# Nanobody design against a DUF192 domain-containing protein

Target, a DUF192 domain-containing protein: MKKIKIKTDNIEFEAFYFKNIFELSKGLMFYRNGNALFEFKKEGNYKIWTLFMRFPIDLIFLKNMKIINIIKNVKPISLNPCTWKIYSNKEKYNYLLELDSRKKISEKLEIAQILKIKNYE

Starting nanobody, numbered sequentially along the chain: QVQLVESGGGLVQTGGSLRLSCAASGRTSSIKFMGWFRQAPGKEREFVSSIVNIGGRPFYANSVKGRFTISRDNAKNTVYLQMNSLKAEDTAVYYCAAAIFFFRVIFYEEGYLYWGQGTQVTVSS

A model of the two together, with the target as the first chain:
Amino acid sequence: MKKIKIKTDNIEFEAFYFKNIFELSKGLMFYRNGNALFEFKKEGNYKIWTLFMRFPIDLIFLKNMKIINIIKNVKPISLNPCTWKIYSNKEKYNYLLELDSRKKISEKLEIAQILKIKNYE
Amino acid sequence: QVQLVESGGGLVQTGGSLRLSCAASGRTSSIKFMGWFRQAPGKEREFVSSIVNIGGRPFYANSVKGRFTISRDNAKNTVYLQMNSLKAEDTAVYYCAAAIFFFRVIFYEEGYLYWGQGTQVTVSS
């Protein structure tokens, strides 16, 4: 399981980098914290739910590492029916960035911003 | 090990209906999602619909929402796809697929480890 650094002009943060089928299937299920970048082989209108998540996340939808939408403070699925929502983006995307909402990293991100991956810093 | 067998494909006129069935056998207790993908000639395989075994919650691609209904008979380990108001664009080979893991990203084809052989659906005007 690989960690990377993601960088903008203003901030830098760590994330898991998920590419293979097992990583993409599970994501951050059962984790107590963390950020993750999902890389899909093709663009799609993938739907996200928070099954077995333990903390709230922000969903950052990316097309070729350009932010096209942000949905903040998505709660883990619980007995409360309001948490059973399915999340997606109308425009197709090929990357998904999940951020721990409690860290407030998404407050420093903007639509149209391009994110950079730094493996060797 | 899971085997999937589709049935119910065929030729139908625009506006018509078909009902596809997918019977699962083998280690069916391990199945978490069952669903349908389709592939038209010269196109990539695309998600159509799936259903979660826990609670029976369905999911639909936008292109079929409102026209297609997925359902499951747990006693028979069979899923059904009721296809109404069929269009020429629905012409494709329809594949049943099963996933044995719960996953967070719905419609991701690579999360489905078991596949049927496919059944042809042809919609003519």

The structures and binding effects described here, however plausible, are computed rather than measured.

## 1. Valine 52 to isoleucine

The binder's Val52, in CDR2, rests against target Trp49. Looking at valine 52 to isoleucine, the predicted binding verdict is neutral. Ile52 meets the same tryptophan and finds no new partner, so its extra carbon seems to add little. The starting design remains the running best.

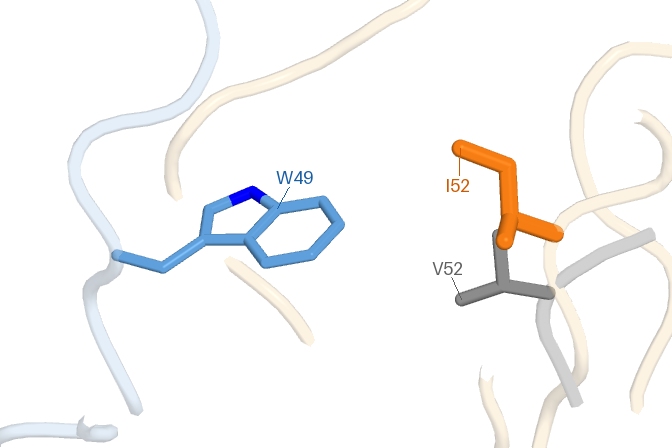
Valine 52 to isoleucine beside target Trp49, with the old side chain in gray, the new one in orange and the target in blue. These views use one predicted model apiece and draw its polar contacts as dashes; a bond that most other predictions lack is treated as absent in the text.

## 2. Valine 105 to tyrosine

Val105, in the binder's CDR3, sits among target Phe38, Phe40, Tyr46 and Ile48. From what the model says, changing it to tyrosine likely has no effect on binding.

Tyr105 gives up target Tyr46, reaches Leu24 and Leu96, and hydrogen bonds to Glu98. The cost of accommodating a large, polar-tipped ring may cancel these gains. Valine stays.

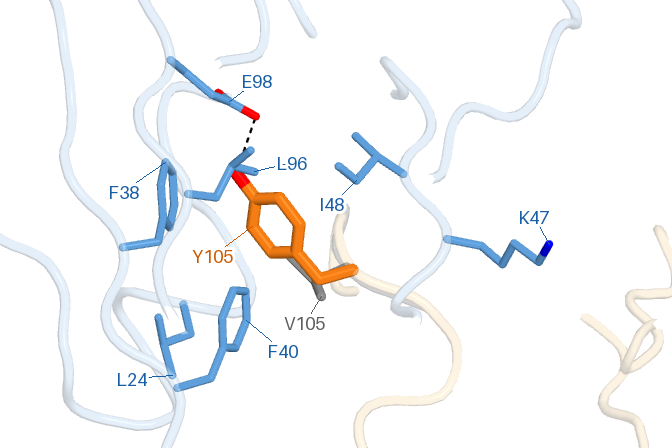
Valine 105 to tyrosine among target Leu24, Phe38, Phe40, Ile48, Leu96 and Glu98.

## 3. Tyrosine 108 to histidine

The ring of CDR3 Tyr108 lies against target Leu24, Phe40 and Tyr46. With histidine in its place, the computed binding outlook is likely neutral.

His108 keeps only the Tyr46 contact. However, binder Phe107 shifts from target Lys47 to Leu24, and the backbone of binder Tyr60 gains a hydrogen bond to Lys47. These adjustments may compensate for the smaller ring. The substitution is not kept.

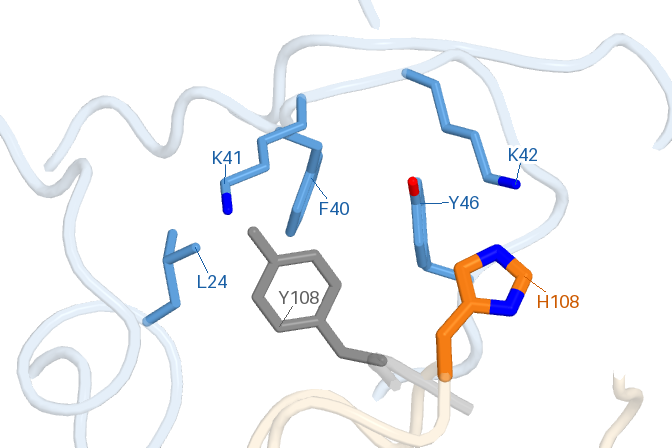
Tyrosine 108 to histidine near target Leu24, Phe40 and Tyr46.

## 4. Arginine 104 to tyrosine

Arg104 in CDR3 forms backbone-to-backbone hydrogen bonds with target Ser25 and Trp49. Its side chain touches Met29, Thr50 and Met53, bonds to the Trp49 backbone and makes a salt bridge with Glu98. In terms of predicted binding, tyrosine here presumably makes the binder inferior to the running best.

The variant cannot be placed reliably on the target, so its contacts are unknown. A rigid, uncharged ring probably cannot replace arginine's combination of reach, hydrogen bonding and positive charge. Arginine stays.

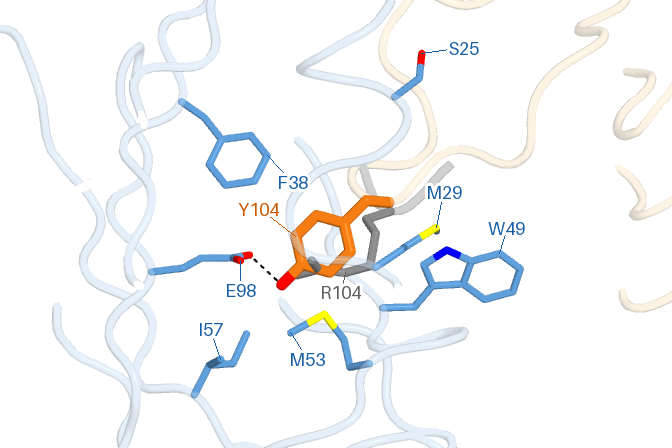
Arginine 104 to tyrosine, with target Ser25, Met29, Trp49, Met53 and Glu98.

## 5. Valine 105 to isoleucine

Binder Val105 still occupies the hydrophobic patch formed by target Phe38, Phe40, Tyr46 and Ile48. For valine 105 to isoleucine, the modelled binding verdict is favorable.

Ile105 contacts Phe40 and Tyr46, and binder Phe107 now also leans on Tyr46. Isoleucine keeps valine's branched shape and may fit the aromatic rings more closely, but it has fewer partners, so the contacts alone do not explain the gain. This variant becomes the running best.

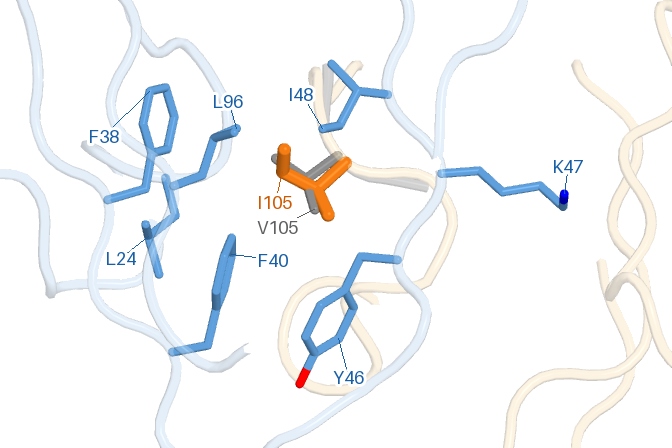
Valine 105 to isoleucine among target Phe38, Phe40, Tyr46 and Ile48.

## 6. Phenylalanine 107 to asparagine

Phe107 in CDR3 lies along target Tyr46 and Lys47. According to the model, replacing it with asparagine likely enhances binding by a large margin.

Asn107 keeps both contacts and adds hydrogen bonds to the target backbone at Asn45 and Lys47. Nearby, binder Ile106 trades its side-chain contact with target Lys47 for Ile86, and binder Phe102 settles against target Phe52. The likely reason for the gain is that a small amide can satisfy exposed backbone groups, which a phenyl ring cannot. The substitution is carried forward.

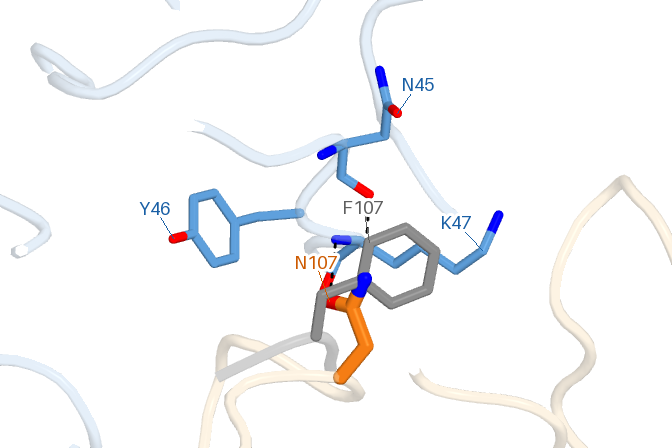
Phenylalanine 107 to asparagine alongside target Asn45, Tyr46 and Lys47.

## 7. Phenylalanine 102 to proline

CDR3 Phe102 covers target Leu51 and Phe52. The predicted binding outlook for proline at this position is likely negative.

Pro102 reaches only Phe52, and binder Arg57 loses touch with target Ile86. Proline offers less hydrophobic surface and restricts the backbone, either of which could unsettle this part of the loop. Phenylalanine stays.

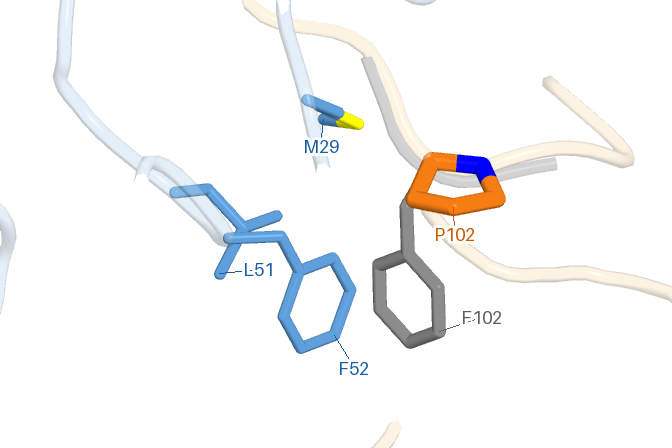
Phenylalanine 102 to proline near target Met29, Leu51 and Phe52.

## 8. Glycine 55 to phenylalanine

Gly55 in CDR2 has no consistent contact with the target. In terms of computed binding, phenylalanine here presumably leaves the binder on par with the running best. Phe55 finds no lasting partner either, which suggests that the added ring lies outside the interface. It is not adopted.

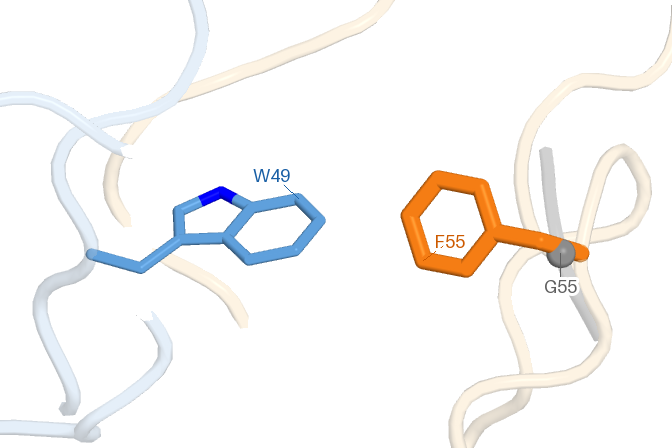
Glycine 55 to phenylalanine, shown with target Trp49.

## 9. Phenylalanine 33 to proline

Phe33, in CDR1, presses against target Trp49. Looking at phenylalanine 33 to proline, the predicted binding verdict is strongly unfavorable.

Pro33 makes no stable contact with the target. Binder Ile106 and Tyr108 pick up target Lys47 and Tyr46 respectively, without making up the loss. Removing an aromatic partner of Trp49 is the probable cause, although proline may also distort the local backbone. The running best is unchanged.

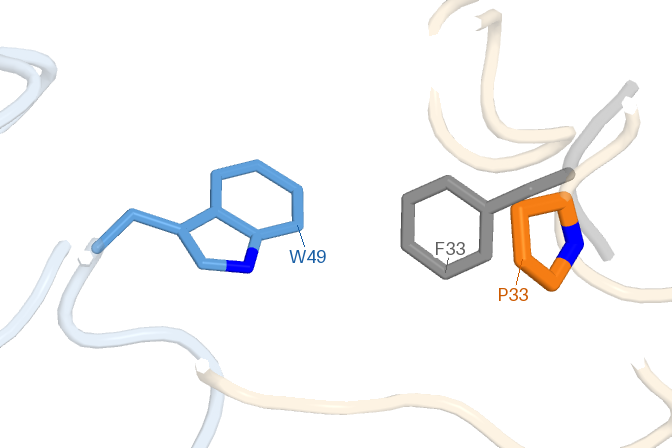
Phenylalanine 33 to proline beside target Trp49.

## 10. Phenylalanine 103 to leucine

CDR3 Phe103 touches target Ser25, and its backbone hydrogen bonds to Trp49. From what the model says, changing it to leucine likely enhances binding.

Leu103 makes the same contacts, and the differences appear around it. Binder Ile54, Phe101 and Phe102 gain contact with target Phe52, Phe22 and Met29 respectively, while binder Arg104 and Ile105 draw away from target Thr50 and Phe38. The smaller side chain may let its neighbors seat better. This variant becomes the running best.

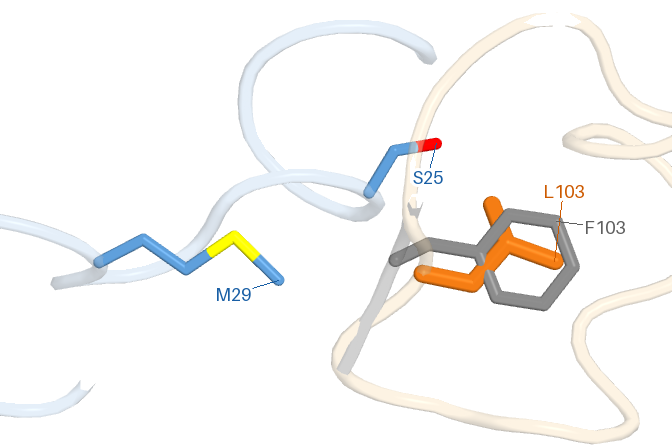
Phenylalanine 103 to leucine near target Ser25 and Met29.

## 11. Phenylalanine 102 to methionine

Binder Phe102 now spans target Met29, Leu51 and Phe52. With methionine substituted, the modelled binding outlook is likely neutral.

Met102 holds Met29 and Phe52 but not Leu51, and binder Leu113 gains contact with target Ile21. A long, flexible hydrophobic chain apparently serves about as well as the ring. The running best keeps phenylalanine.

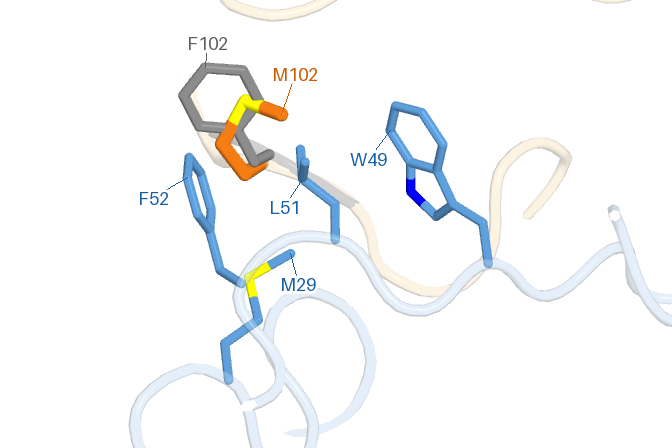
Phenylalanine 102 to methionine, with target Met29, Trp49, Leu51 and Phe52.

## 12. Phenylalanine 102 to tryptophan

The same CDR3 phenylalanine, resting on target Met29, Leu51 and Phe52, is enlarged to tryptophan. In predicted binding, this presumably puts the variant level with the running best.

Trp102 retains all those partners, but binder Val52 and Ile54 lose target Trp49 and Phe52, and binder Asn62 loses its hydrogen bond to target Lys47. The site seems to accept the extra bulk without rewarding it. Phenylalanine again stays.

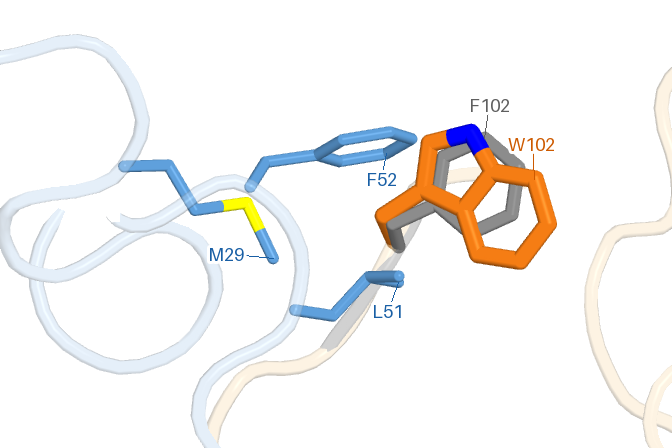
Phenylalanine 102 to tryptophan against target Met29, Leu51 and Phe52.

## 13. Isoleucine 105 to glutamate

Ile105 in CDR3 nestles against target Phe40 and Tyr46. For isoleucine 105 to glutamate, the computed binding verdict is neutral.

Glu105 touches both rings as well as Ile48, while binder Arg104 loses contact with target Lys26. Glutamate's methylene groups may stand in for isoleucine, but the contacts do not explain why a charge is tolerated in such hydrophobic surroundings. Isoleucine is retained.

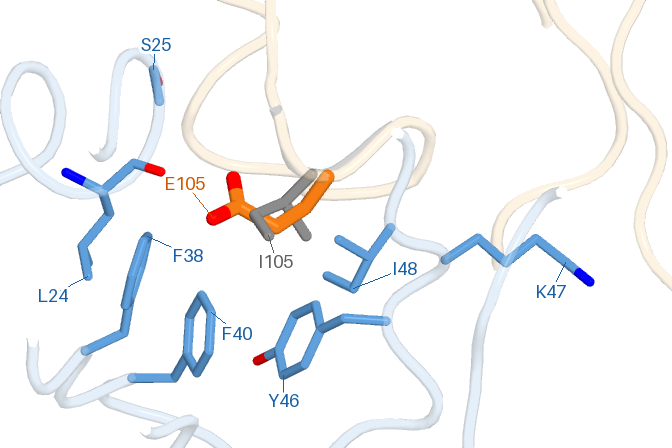
Isoleucine 105 to glutamate among target Phe38, Phe40, Tyr46 and Ile48.

## 14. Asparagine 107 to aspartate

CDR3 Asn107 bonds to the target backbone at Asn45 and Lys47 and lies against Tyr46 and Lys47. The model indicates that aspartate here likely has no effect on binding.

Asp107 keeps these interactions except the bond to Asn45, and binder Asn62 loses its bond to target Lys47. A short polar side chain that engages the Lys47 backbone may be what matters most. Asparagine stays.

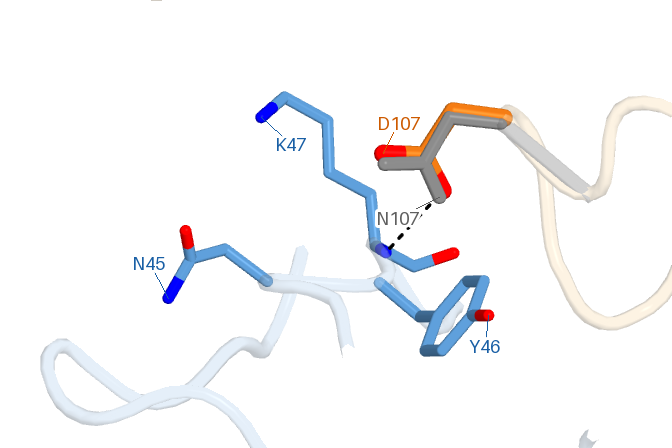
Asparagine 107 to aspartate alongside target Asn45, Tyr46 and Lys47.

## 15. Tyrosine 108 to aspartate

In the running best, CDR3 Tyr108 covers target Ile21, Leu24 and Phe40. The expected binding outlook for aspartate in its place is likely negative.

Asp108 touches only target Tyr46. Binder Ile105 regains target Phe38, but binder Arg104, Ile106 and Glu110 lose target Lys26, Ile86 and Ile21 respectively. Histidine, tolerated in an earlier background, also touches only Tyr46, so the penalty may come from the negative charge or from having no ring at all. Tyrosine stays.

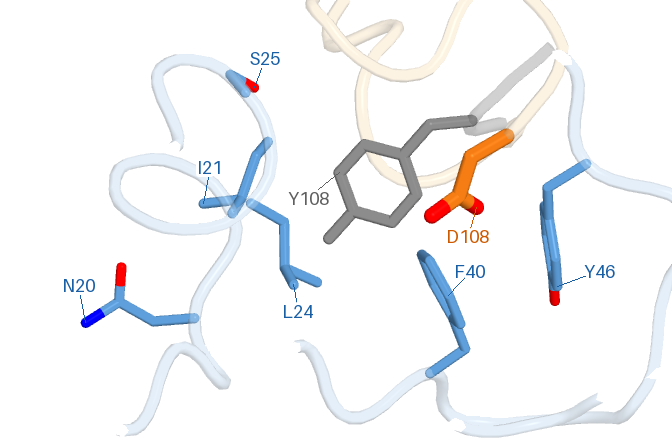
Tyrosine 108 to aspartate near target Ile21, Leu24, Phe40 and Tyr46.

## 16. Phenylalanine 59 to glutamine

Phe59 in CDR2 bridges target Trp49 and Ile86. In terms of modelled binding, glutamine here presumably makes the binder far inferior to the running best.

Gln59 keeps Ile86 but loses Trp49. Binder Ile54 and Asn62 also let go of target Phe52 and Lys47, although binder Phe47 comes into contact with that lysine. As at position 33, the likely cause is the loss of an aromatic partner for the target's tryptophan. The substitution is not kept.

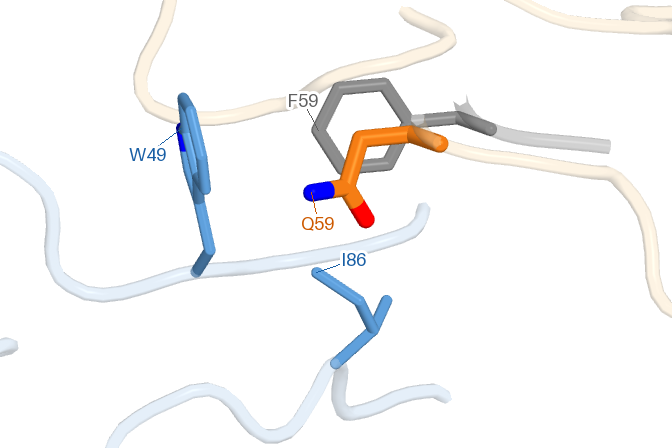
Phenylalanine 59 to glutamine beside target Trp49 and Ile86.

## The best design overall

The best design carries valine 105 to isoleucine, phenylalanine 107 to asparagine and phenylalanine 103 to leucine, all in CDR3. It is predicted to bind far better than the starting nanobody, and its interface is modelled with confidence.

Final sequence: QVQLVESGGGLVQTGGSLRLSCAASGRTSSIKFMGWFRQAPGKEREFVSSIVNIGGRPFYANSVKGRFTISRDNAKNTVYLQMNSLKAEDTAVYYCAAAIFFLRIINYEEGYLYWGQGTQVTVSS

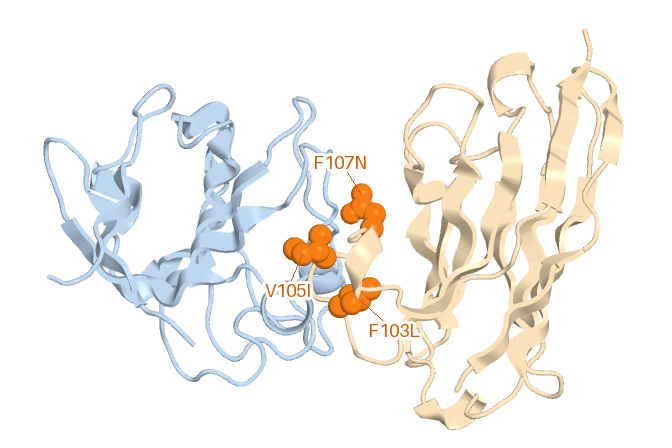
The whole final complex, with the target in pale blue, the binder in pale orange and the substituted side chains as orange spheres.

## What this target wants from a binder

The predictions favor aromatic rings around target Trp49, supplied by binder Phe33 and Phe59. They also favor a CDR3 that hydrogen bonds along the target backbone through Arg104, Ile106 and Asn107. Arginine suits position 104, where it also pairs with target Glu98. Position 107 prefers a short polar side chain: asparagine brings the largest predicted gain, and aspartate does about as well.

Around these anchors, the predictions prefer leucine to phenylalanine at binder position 103 and accept a large hydrophobic residue at 102, whether phenylalanine, methionine or tryptophan. Position 108 does best with a ring, either tyrosine or histidine. At 105, isoleucine improves on valine, although the tolerance of glutamate suggests that hydrophobicity is not a strict requirement.

The changes to avoid are proline at binder position 33 or 102, glutamine at 59, tyrosine at 104 and aspartate at 108. Extra bulk at 52 or 55, or a tyrosine that reaches more partners at 105, brings no predicted benefit. The predictions favor side chains matched to their local surface over those that are simply larger.